Designing a minibinder against a luciferase domain-containing protein

The target, a luciferase domain-containing protein or one domain of it: MTAASRALTRLATWPDLTEDRPSCGTGWALRSGGVEIAHFHSDMSVDLHLTARAIRRFERDLRHSTAIRLLPGSPWVTVHLECETDIDLLMTLVSAALQAHQRYPAADGAALPRCNDHREPALTRDGADGI

The starting binder, 74 residues long: MSELEKKKKKLKKKLKKLKKIADEFEDEEAKEELEDLEIIFERLTNADFGDSFAEFMDLMIRYISRKLKKKKKK

The two are predicted to dock like this:
Amino acid sequence: MTAASRALTRLATWPDLTEDRPSCGTGWALRSGGVEIAHFHSDMSVDLHLTARAIRRFERDLRHSTAIRLLPGSPWVTVHLECETDIDLLMTLVSAALQAHQRYPAADGAALPRCNDHREPALTRDGADGI
Amino acid sequence: MSELEKKKKKLKKKLKKLKKIADEFEDEEAKEELEDLEIIFERLTNADFGDSFAEFMDLMIRYISRKLKKKKKK
Repeated sequence: MTAASRALTRLATWPDLTEDRPSCGTGWALRSGGVEIAHFHSDMSVDLHLTARAIRRFERDLRHSTAIRLLPGSPWVTVHLECETDIDLLMTLVSAALQAHQRYPAADGAALPRCNDHREPALTRDGADGI
Repeated sequence: MSELEKKKKKLKKKLKKLKKIADEFEDEEAKEELEDLEIIFERLTNADFGDSFAEFMDLMIRYISRKLKKKKKK
């Protein structure tokens, strides 16, 4: 029904992903082994744990898309889901996140990065983001 | 063959060509990036493959091509 629900339904068929409760406590998560890959907090967006390394590697592509919001210092990206093209983009980015986590696993005992849902509720800091 | 399968096949050819170039330059970073792109590509089914994926892959291929050109120039 919603774009987020359609995306979750498609991703749930992937053998590498399992639905679970998110560590932040709100909504749904997709997990691969011990790693949270995506958090679904709303009908129109997904927070994706793409990793800092993958964000740097794909920066040009990510900045070209109007559906992707990058937050400075965050290894999570927010993907807005308004149409099927956005969902197709999400499928690509989930595959990229899975590969990034498989190639560069986080060290045991490292603090888990917080998803973007807990970001400041009002707005971006001091208008630095512009849009 | 569907239009999406044709696009997928074309991207596979571009990746194969770039892997040969990366091998010729002995560029281990480019080889790793291309391997990762290949795995990302292979994980997607035809139902998941679309124009956004094709654009993403094309931009990454251009990026890697530019990096290899910089090394050739040096």

The middle of the site is a target helix that presents Leu89, Met91, Thr92, Leu93, Ser95, Ala96 and Gln99 to the binder's second and third helices. On one flank the target offers Arg10, Trp14, Pro15 and Asp16, and on another Arg57, Phe58, Arg60 and Asp61. Target Arg103 faces a cluster of acidic side chains on binder helix 2.

None of these binders has been made or assayed, so every structure and every effect on binding is a computed prediction.

1. Y63I replaces a tyrosine on binder helix 3 that only grazes target Arg57. Against the running best, here the starting design, predicted binding is worse, and the mutation is dropped. The variant cannot be placed reliably on the target, so there are no trustworthy new contacts to explain the loss.

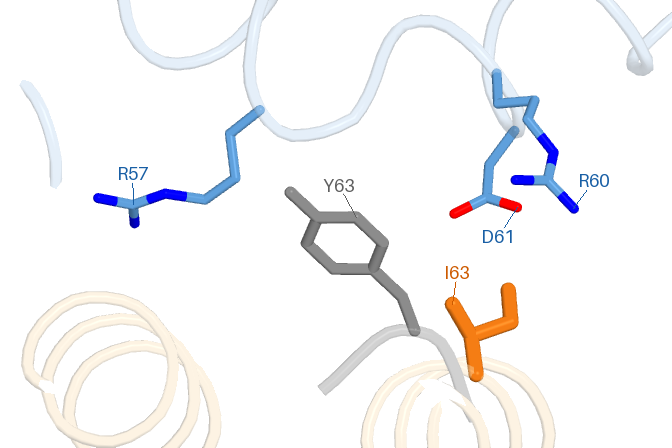
Y63I near target Arg57, Arg60 and Asp61, with the old side chain in gray, the new one in orange and target residues in blue. Throughout, dashed lines are the polar contacts of just the one model drawn; the text goes by what most predictions agree on, which may be fewer bonds.

2. R66N changes a helix 3 arginine that sits close to another positive charge, target Arg60. The modelled complex appears about as stable as the running best, so Arg66 stays. Asn66 makes no lasting contact with the target. Removing the repulsion seems to buy little, perhaps because two flexible arginines can avoid each other anyway.

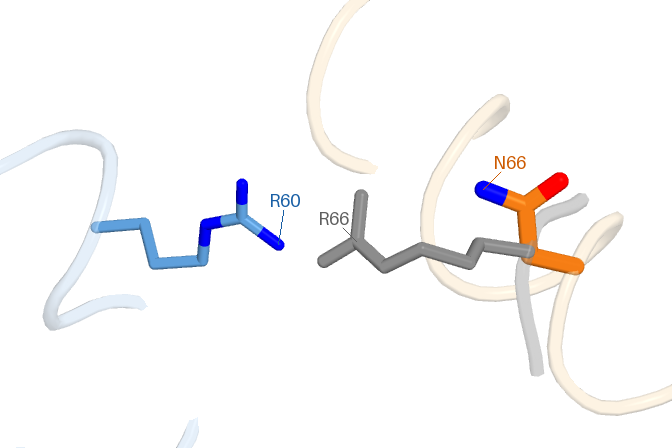
R66N beside target Arg60.

3. A47Y+Y63T alters both contacting helices. Binder Ala47, at the end of helix 2, has a backbone hydrogen bond with target Arg10, while Tyr63 brushes target Arg57. The pair is predicted to strengthen binding and becomes the running best. Tyr47 lies against target Trp14 and Pro15, and Thr63 hydrogen-bonds to target Asp61. Elsewhere, binder Met57 reaches target Thr92, and binder Arg43 loses a hydrogen bond to target Gln102. An aromatic ring suits a tryptophan and proline surface, and a hydroxyl suits a carboxylate, so either mutation or both could be responsible.

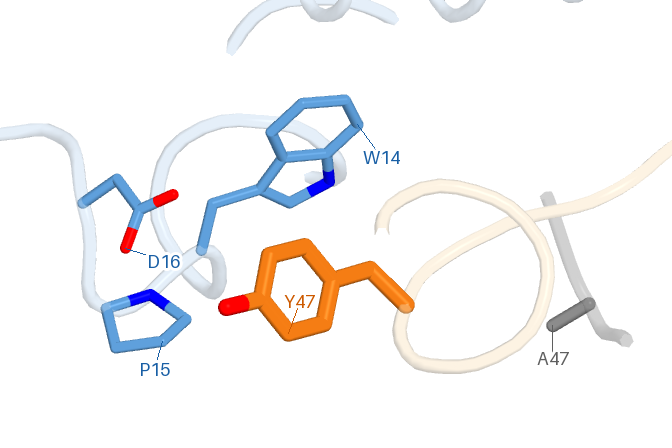
A47Y with target Trp14, Pro15 and Asp16, the old binder overlaid on the new pose.

4. F53P takes out a phenylalanine near the start of binder helix 3 that rests on target Asp88, Met91 and Thr92. Predicted recognition of the target is better, and the mutation is carried forward. Pro53 touches only target Asp88, so the contacts alone do not explain the gain. Proline is often comfortable in the first turn of a helix, and it may steady this one or relieve crowding.

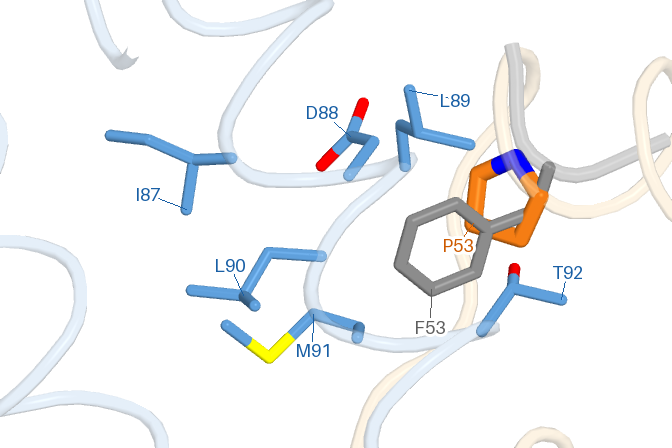
F53P with target Ile87, Asp88, Leu89, Leu90, Met91 and Thr92.

5. D48V falls in the loop between binder helices 2 and 3, where Asp48 forms a salt bridge with target Arg10 and leans on target Trp14 and Met91. The variant is expected to bind less strongly than the running best and is set aside. Val48 keeps only the Met91 contact. The likely cost is that valine offers the target's arginine no polar partner.

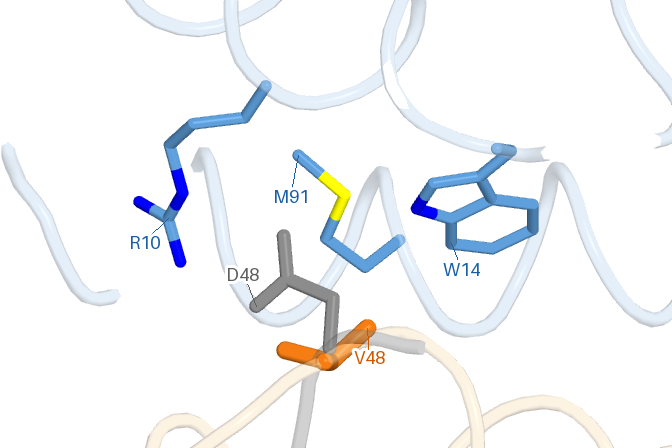
D48V with target Arg10, Trp14 and Met91.

6. E33Q neutralizes a helix 2 glutamate that both lies against target Arg57 and pairs with its charge. The computed association is essentially unchanged, and Glu33 is retained. Gln33 still touches Arg57 without the salt bridge, which suggests that this particular charge pair contributes little.

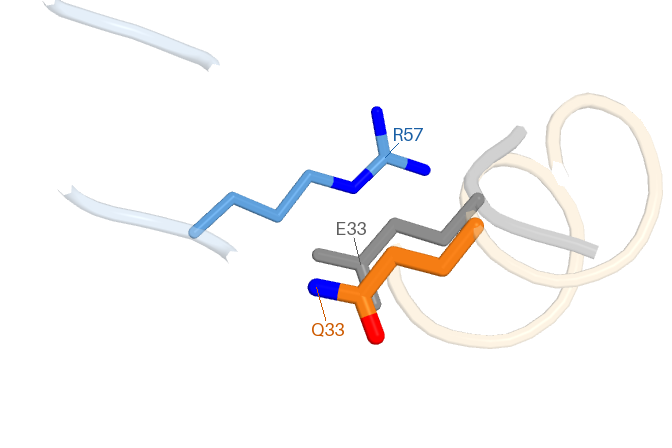
E33Q beside target Arg57.

7. M60Y puts an aromatic ring on binder helix 3, where methionine nestles against target Phe58. The prediction comes out worse than the running best, so Met60 stays. Tyr60 touches target Arg57 as well as Phe58, but other interactions go: binder Glu33 loses its salt bridge to target Arg57, Met57 its contact with target Thr92, and Thr63 its hydrogen bond to target Asp61. Binder Asp48 also ends up near the like charge of target Asp88. The rigid ring probably shifts the binder where flexible methionine can adapt.

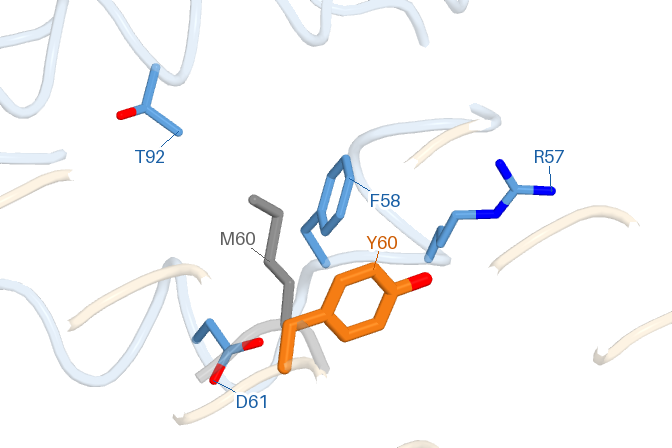
M60Y with target Arg57, Phe58, Asp61 and Thr92.

8. K67D reverses the charge of a helix 3 lysine that only just reaches target Arg57. Carrying it, the modelled complex appears more stable, and this variant takes over as the running best. Asp67 forms a salt bridge with Arg57. Binder Glu32 gains one with target Arg103, and binder Thr63 meets target Phe58. In exchange, binder Asp36 gives up its bridge to Arg57 and its close packing with Arg103, and binder Pro53 leaves target Asp88. Replacing a positive charge with a negative one beside an arginine is the simplest explanation.

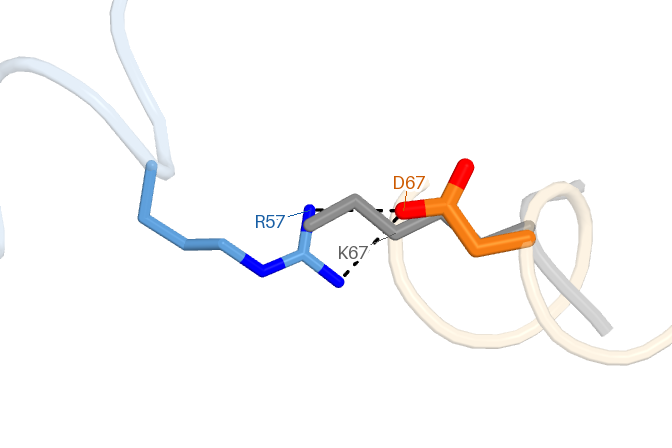
K67D beside target Arg57.

9. I39K+R66E changes binder Ile39, which rests on target Gln99 from helix 2, and binder Arg66, still close to target Arg60. Together they leave predicted binding about as it is, and neither is kept. Lys39 maintains the Gln99 contact but brings a positive charge near target Arg103, while Glu66 forms a salt bridge with Arg60. A penalty and a benefit may be cancelling, though this variant alone cannot show that.

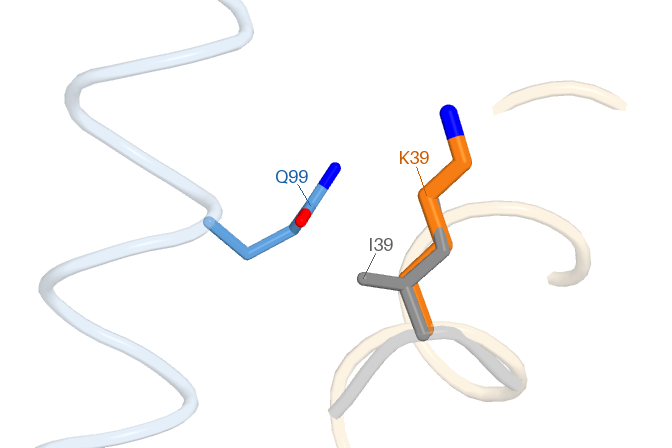
I39K beside target Gln99.

10. R66E now comes on its own, placing an acid where the binder's arginine faces target Arg60. Predicted recognition is much the same, so the running best stands. This time Glu66 finds no steady partner. Target Arg57 pairs with binder Glu32 and Asp36 instead of Asp67, target Arg103 loses its bridge to Glu32 while packing with Asp36, and binder Thr63 slips off target Phe58. The charges seem to trade partners with no net profit.

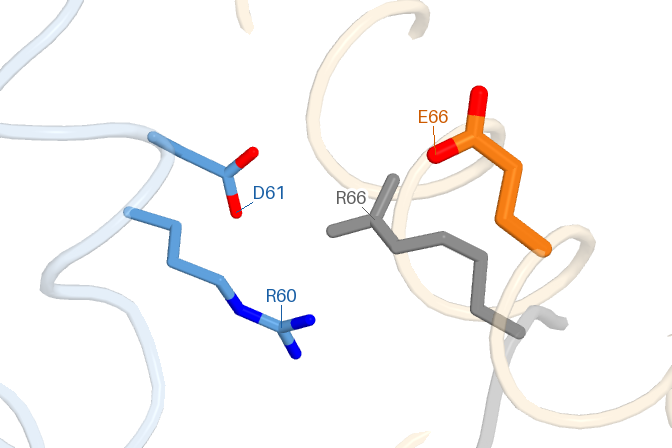
R66E with target Arg60 and Asp61.

11. L59K replaces a helix 3 leucine that contacts target Asp61 and His64. The variant is expected to bind about as strongly as the running best and is not adopted. Lys59 lies against Asp61 without forming a salt bridge and no longer touches His64. Its hydrocarbon stem probably stands in for the leucine; putting opposite charges close together does not guarantee that they pair.

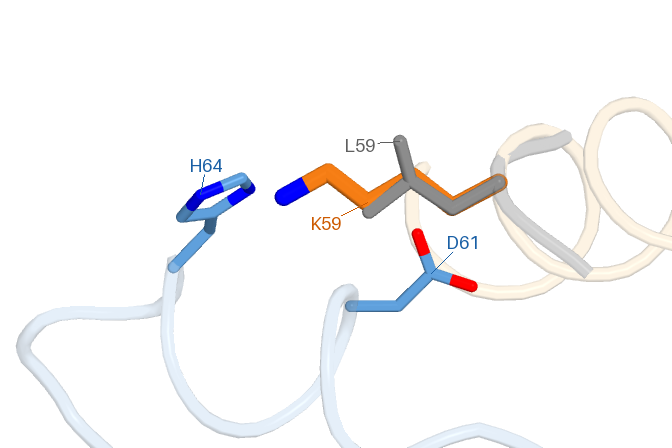
L59K with target Asp61 and His64.

12. S52T adds a methyl group at the start of binder helix 3, where serine touches target Asp88 and makes both backbone and side-chain hydrogen bonds with it. Relative to the running best, the computed association strengthens, and the mutation is carried forward. Thr52 loses those hydrogen bonds but fits against target Thr85, Asp88 and Leu89. Binder Leu44 and Asp48 come away from target Trp14, and binder Met57 from target Thr92. The broader packing around threonine may outweigh these losses, especially if water can replace the hydrogen bonds.

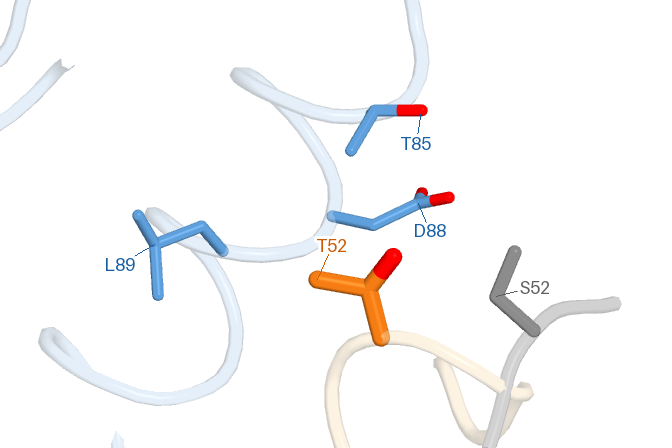
S52T with target Thr85, Asp88 and Leu89, the old binder overlaid on the new pose.

13. I39K returns alone, again replacing the helix 2 isoleucine that rests on target Gln99. Predicted binding is worse than for the running best, so Ile39 remains. Lys39 still touches Gln99, binder Met57 regains target Thr92, and binder Thr52 loses target Asp88. These contacts give no clear cause. Lysine may be a poor match for a region near target Arg103, a cost that Glu66 could have masked in variant 9, although the background also differs.

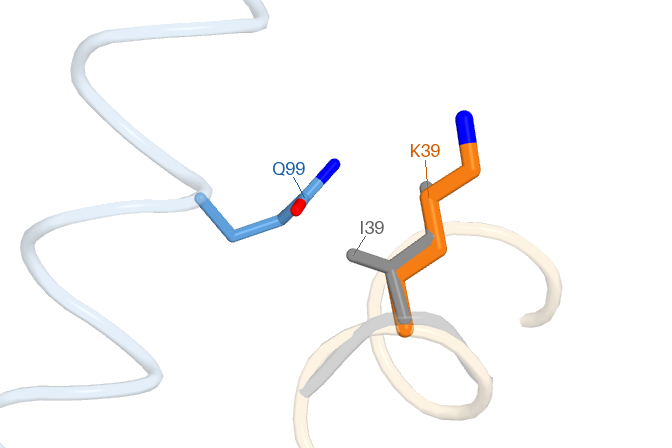
I39K beside target Gln99.

14. E32D shortens a helix 2 glutamate that lies along target Arg103, pairs with its charge and hydrogen-bonds to target Tyr104. The modelled complex appears as stable as the running best, which keeps Glu32. Asp32 preserves the packing and salt bridge with Arg103, and swaps the Tyr104 bond for a backbone hydrogen bond with that arginine. Either length of acid seems to serve.

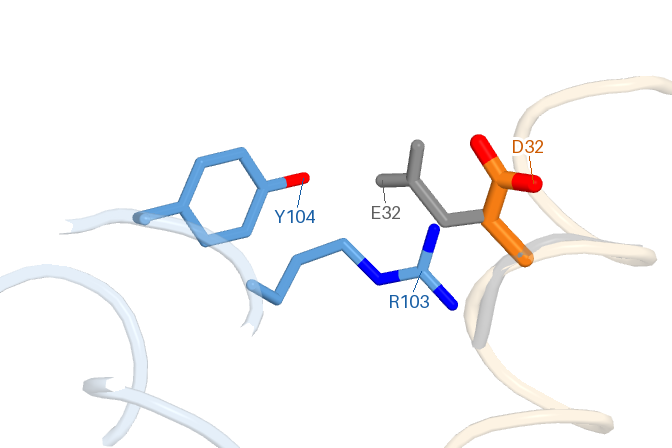
E32D with target Arg103 and Tyr104.

15. E28K reverses a charge early in binder helix 2, at a position with no persistent target contact. It is predicted to leave binding essentially as is and is not kept. Lys28 makes no persistent contact either, so the position is probably too far from the interface to matter.

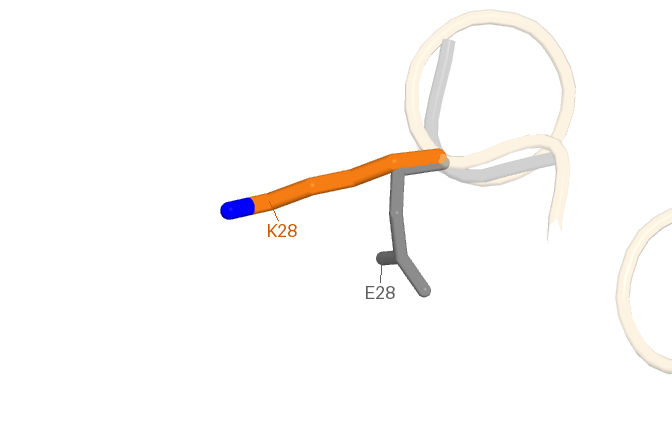
E28K, with no target residue close enough to draw.

16. D48Y revisits the binder's loop aspartate, which now bridges to target Arg10 and touches target Met91. Predicted recognition is intact but no better, so Asp48 stays. Tyr48 hydrogen-bonds to target Arg10 and Asp88 and lies against Asp88 and Met91. Unlike valine, tyrosine still gives the arginine a polar partner, which may be why losing the charge is tolerated.

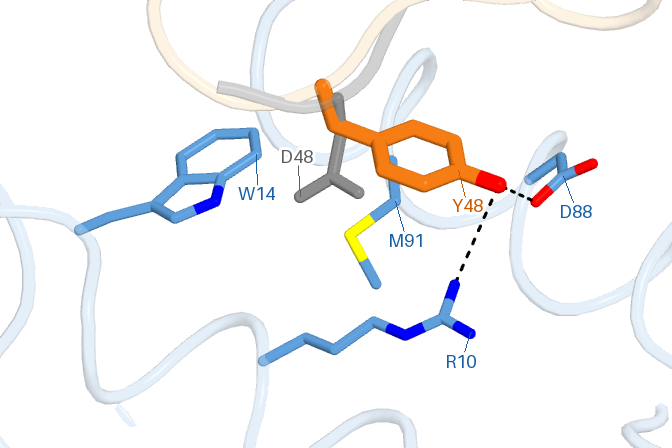
D48Y with target Arg10, Trp14, Asp88 and Met91.

17. E33P puts proline within binder helix 2, replacing the glutamate that touches target Arg57 and forms a salt bridge with it. The variant is expected to bind less strongly than the running best and is dropped. Pro33 touches Arg57, but both its own salt bridge and that of binder Asp67 are gone. Binder Leu44 and Asp48 regain target Trp14, and binder Met57 regains target Thr92. Since neutral glutamine is tolerated here, distortion of the helix is a likelier cause than the missing charge.

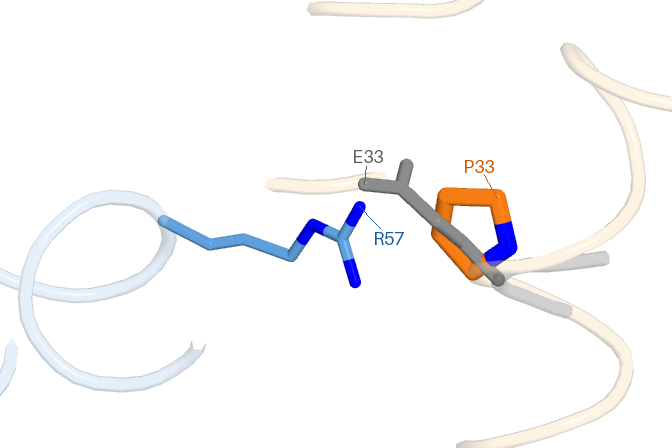
E33P beside target Arg57.

18. D48E lengthens the binder's loop acid, which pairs with target Arg10 and contacts target Met91. The computed association is about the same, and the running best is unchanged. Glu48 holds the salt bridge and lets go of Met91. Valine does the opposite and fares worse, so the polar link to Arg10 looks like the more important job.

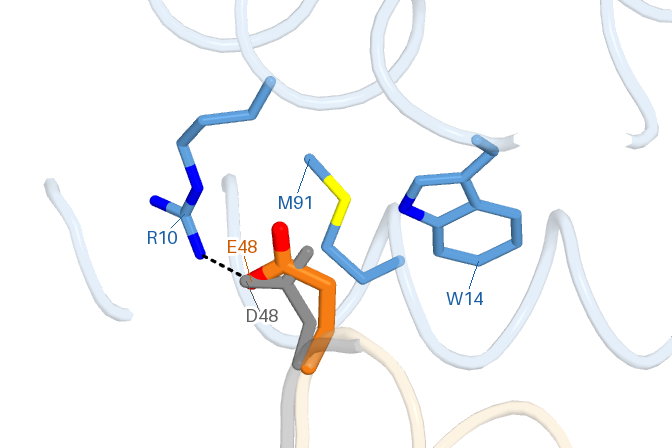
D48E with target Arg10, Trp14 and Met91.

The overall best is variant 12, which carries A47Y+S52T+F53P+Y63T+K67D and is predicted to bind far better than the starting design, with a confidently modelled interface.

Its sequence: MSELEKKKKKLKKKLKKLKKIADEFEDEEAKEELEDLEIIFERLTNYDFGDTPAEFMDLMIRTISRDLKKKKKK

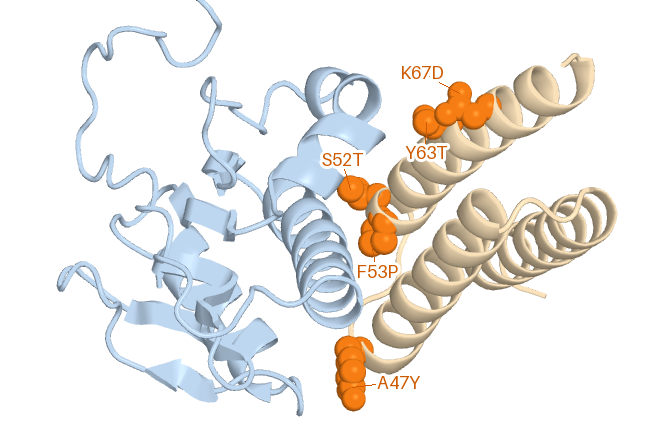
The whole final complex, with the target in pale blue, the binder in pale orange and the side chains that differ from the start as orange spheres.

For this target, the predictions favor a nonpolar center with a largely acidic rim. Binder Ile40, Leu44 and Phe56 cover the central target helix, and binder Arg43 links target Trp14, Asp16 and Ser95, though no variant probes these four. Around them, the favored binder has isoleucine at 39 against target Gln99, flexible methionine at 60 against target Phe58, and compact threonine and proline at 52 and 53. Tyrosine at 47, on target Trp14 and Pro15, and threonine at 63, by target Asp61, are supported only as a pair.

At the rim, the models favor an acid at binder position 67 for target Arg57, and a side chain at 48 that can form a salt bridge or hydrogen bond with target Arg10. Binder acids at 32, 35 and 36 surround target Arg103. Changing the charge at binder positions 28, 59 or 66 brings no predicted gain. The predictions argue against proline at 33, lysine alone at 39, valine at 48, tyrosine at 60 and isoleucine at 63.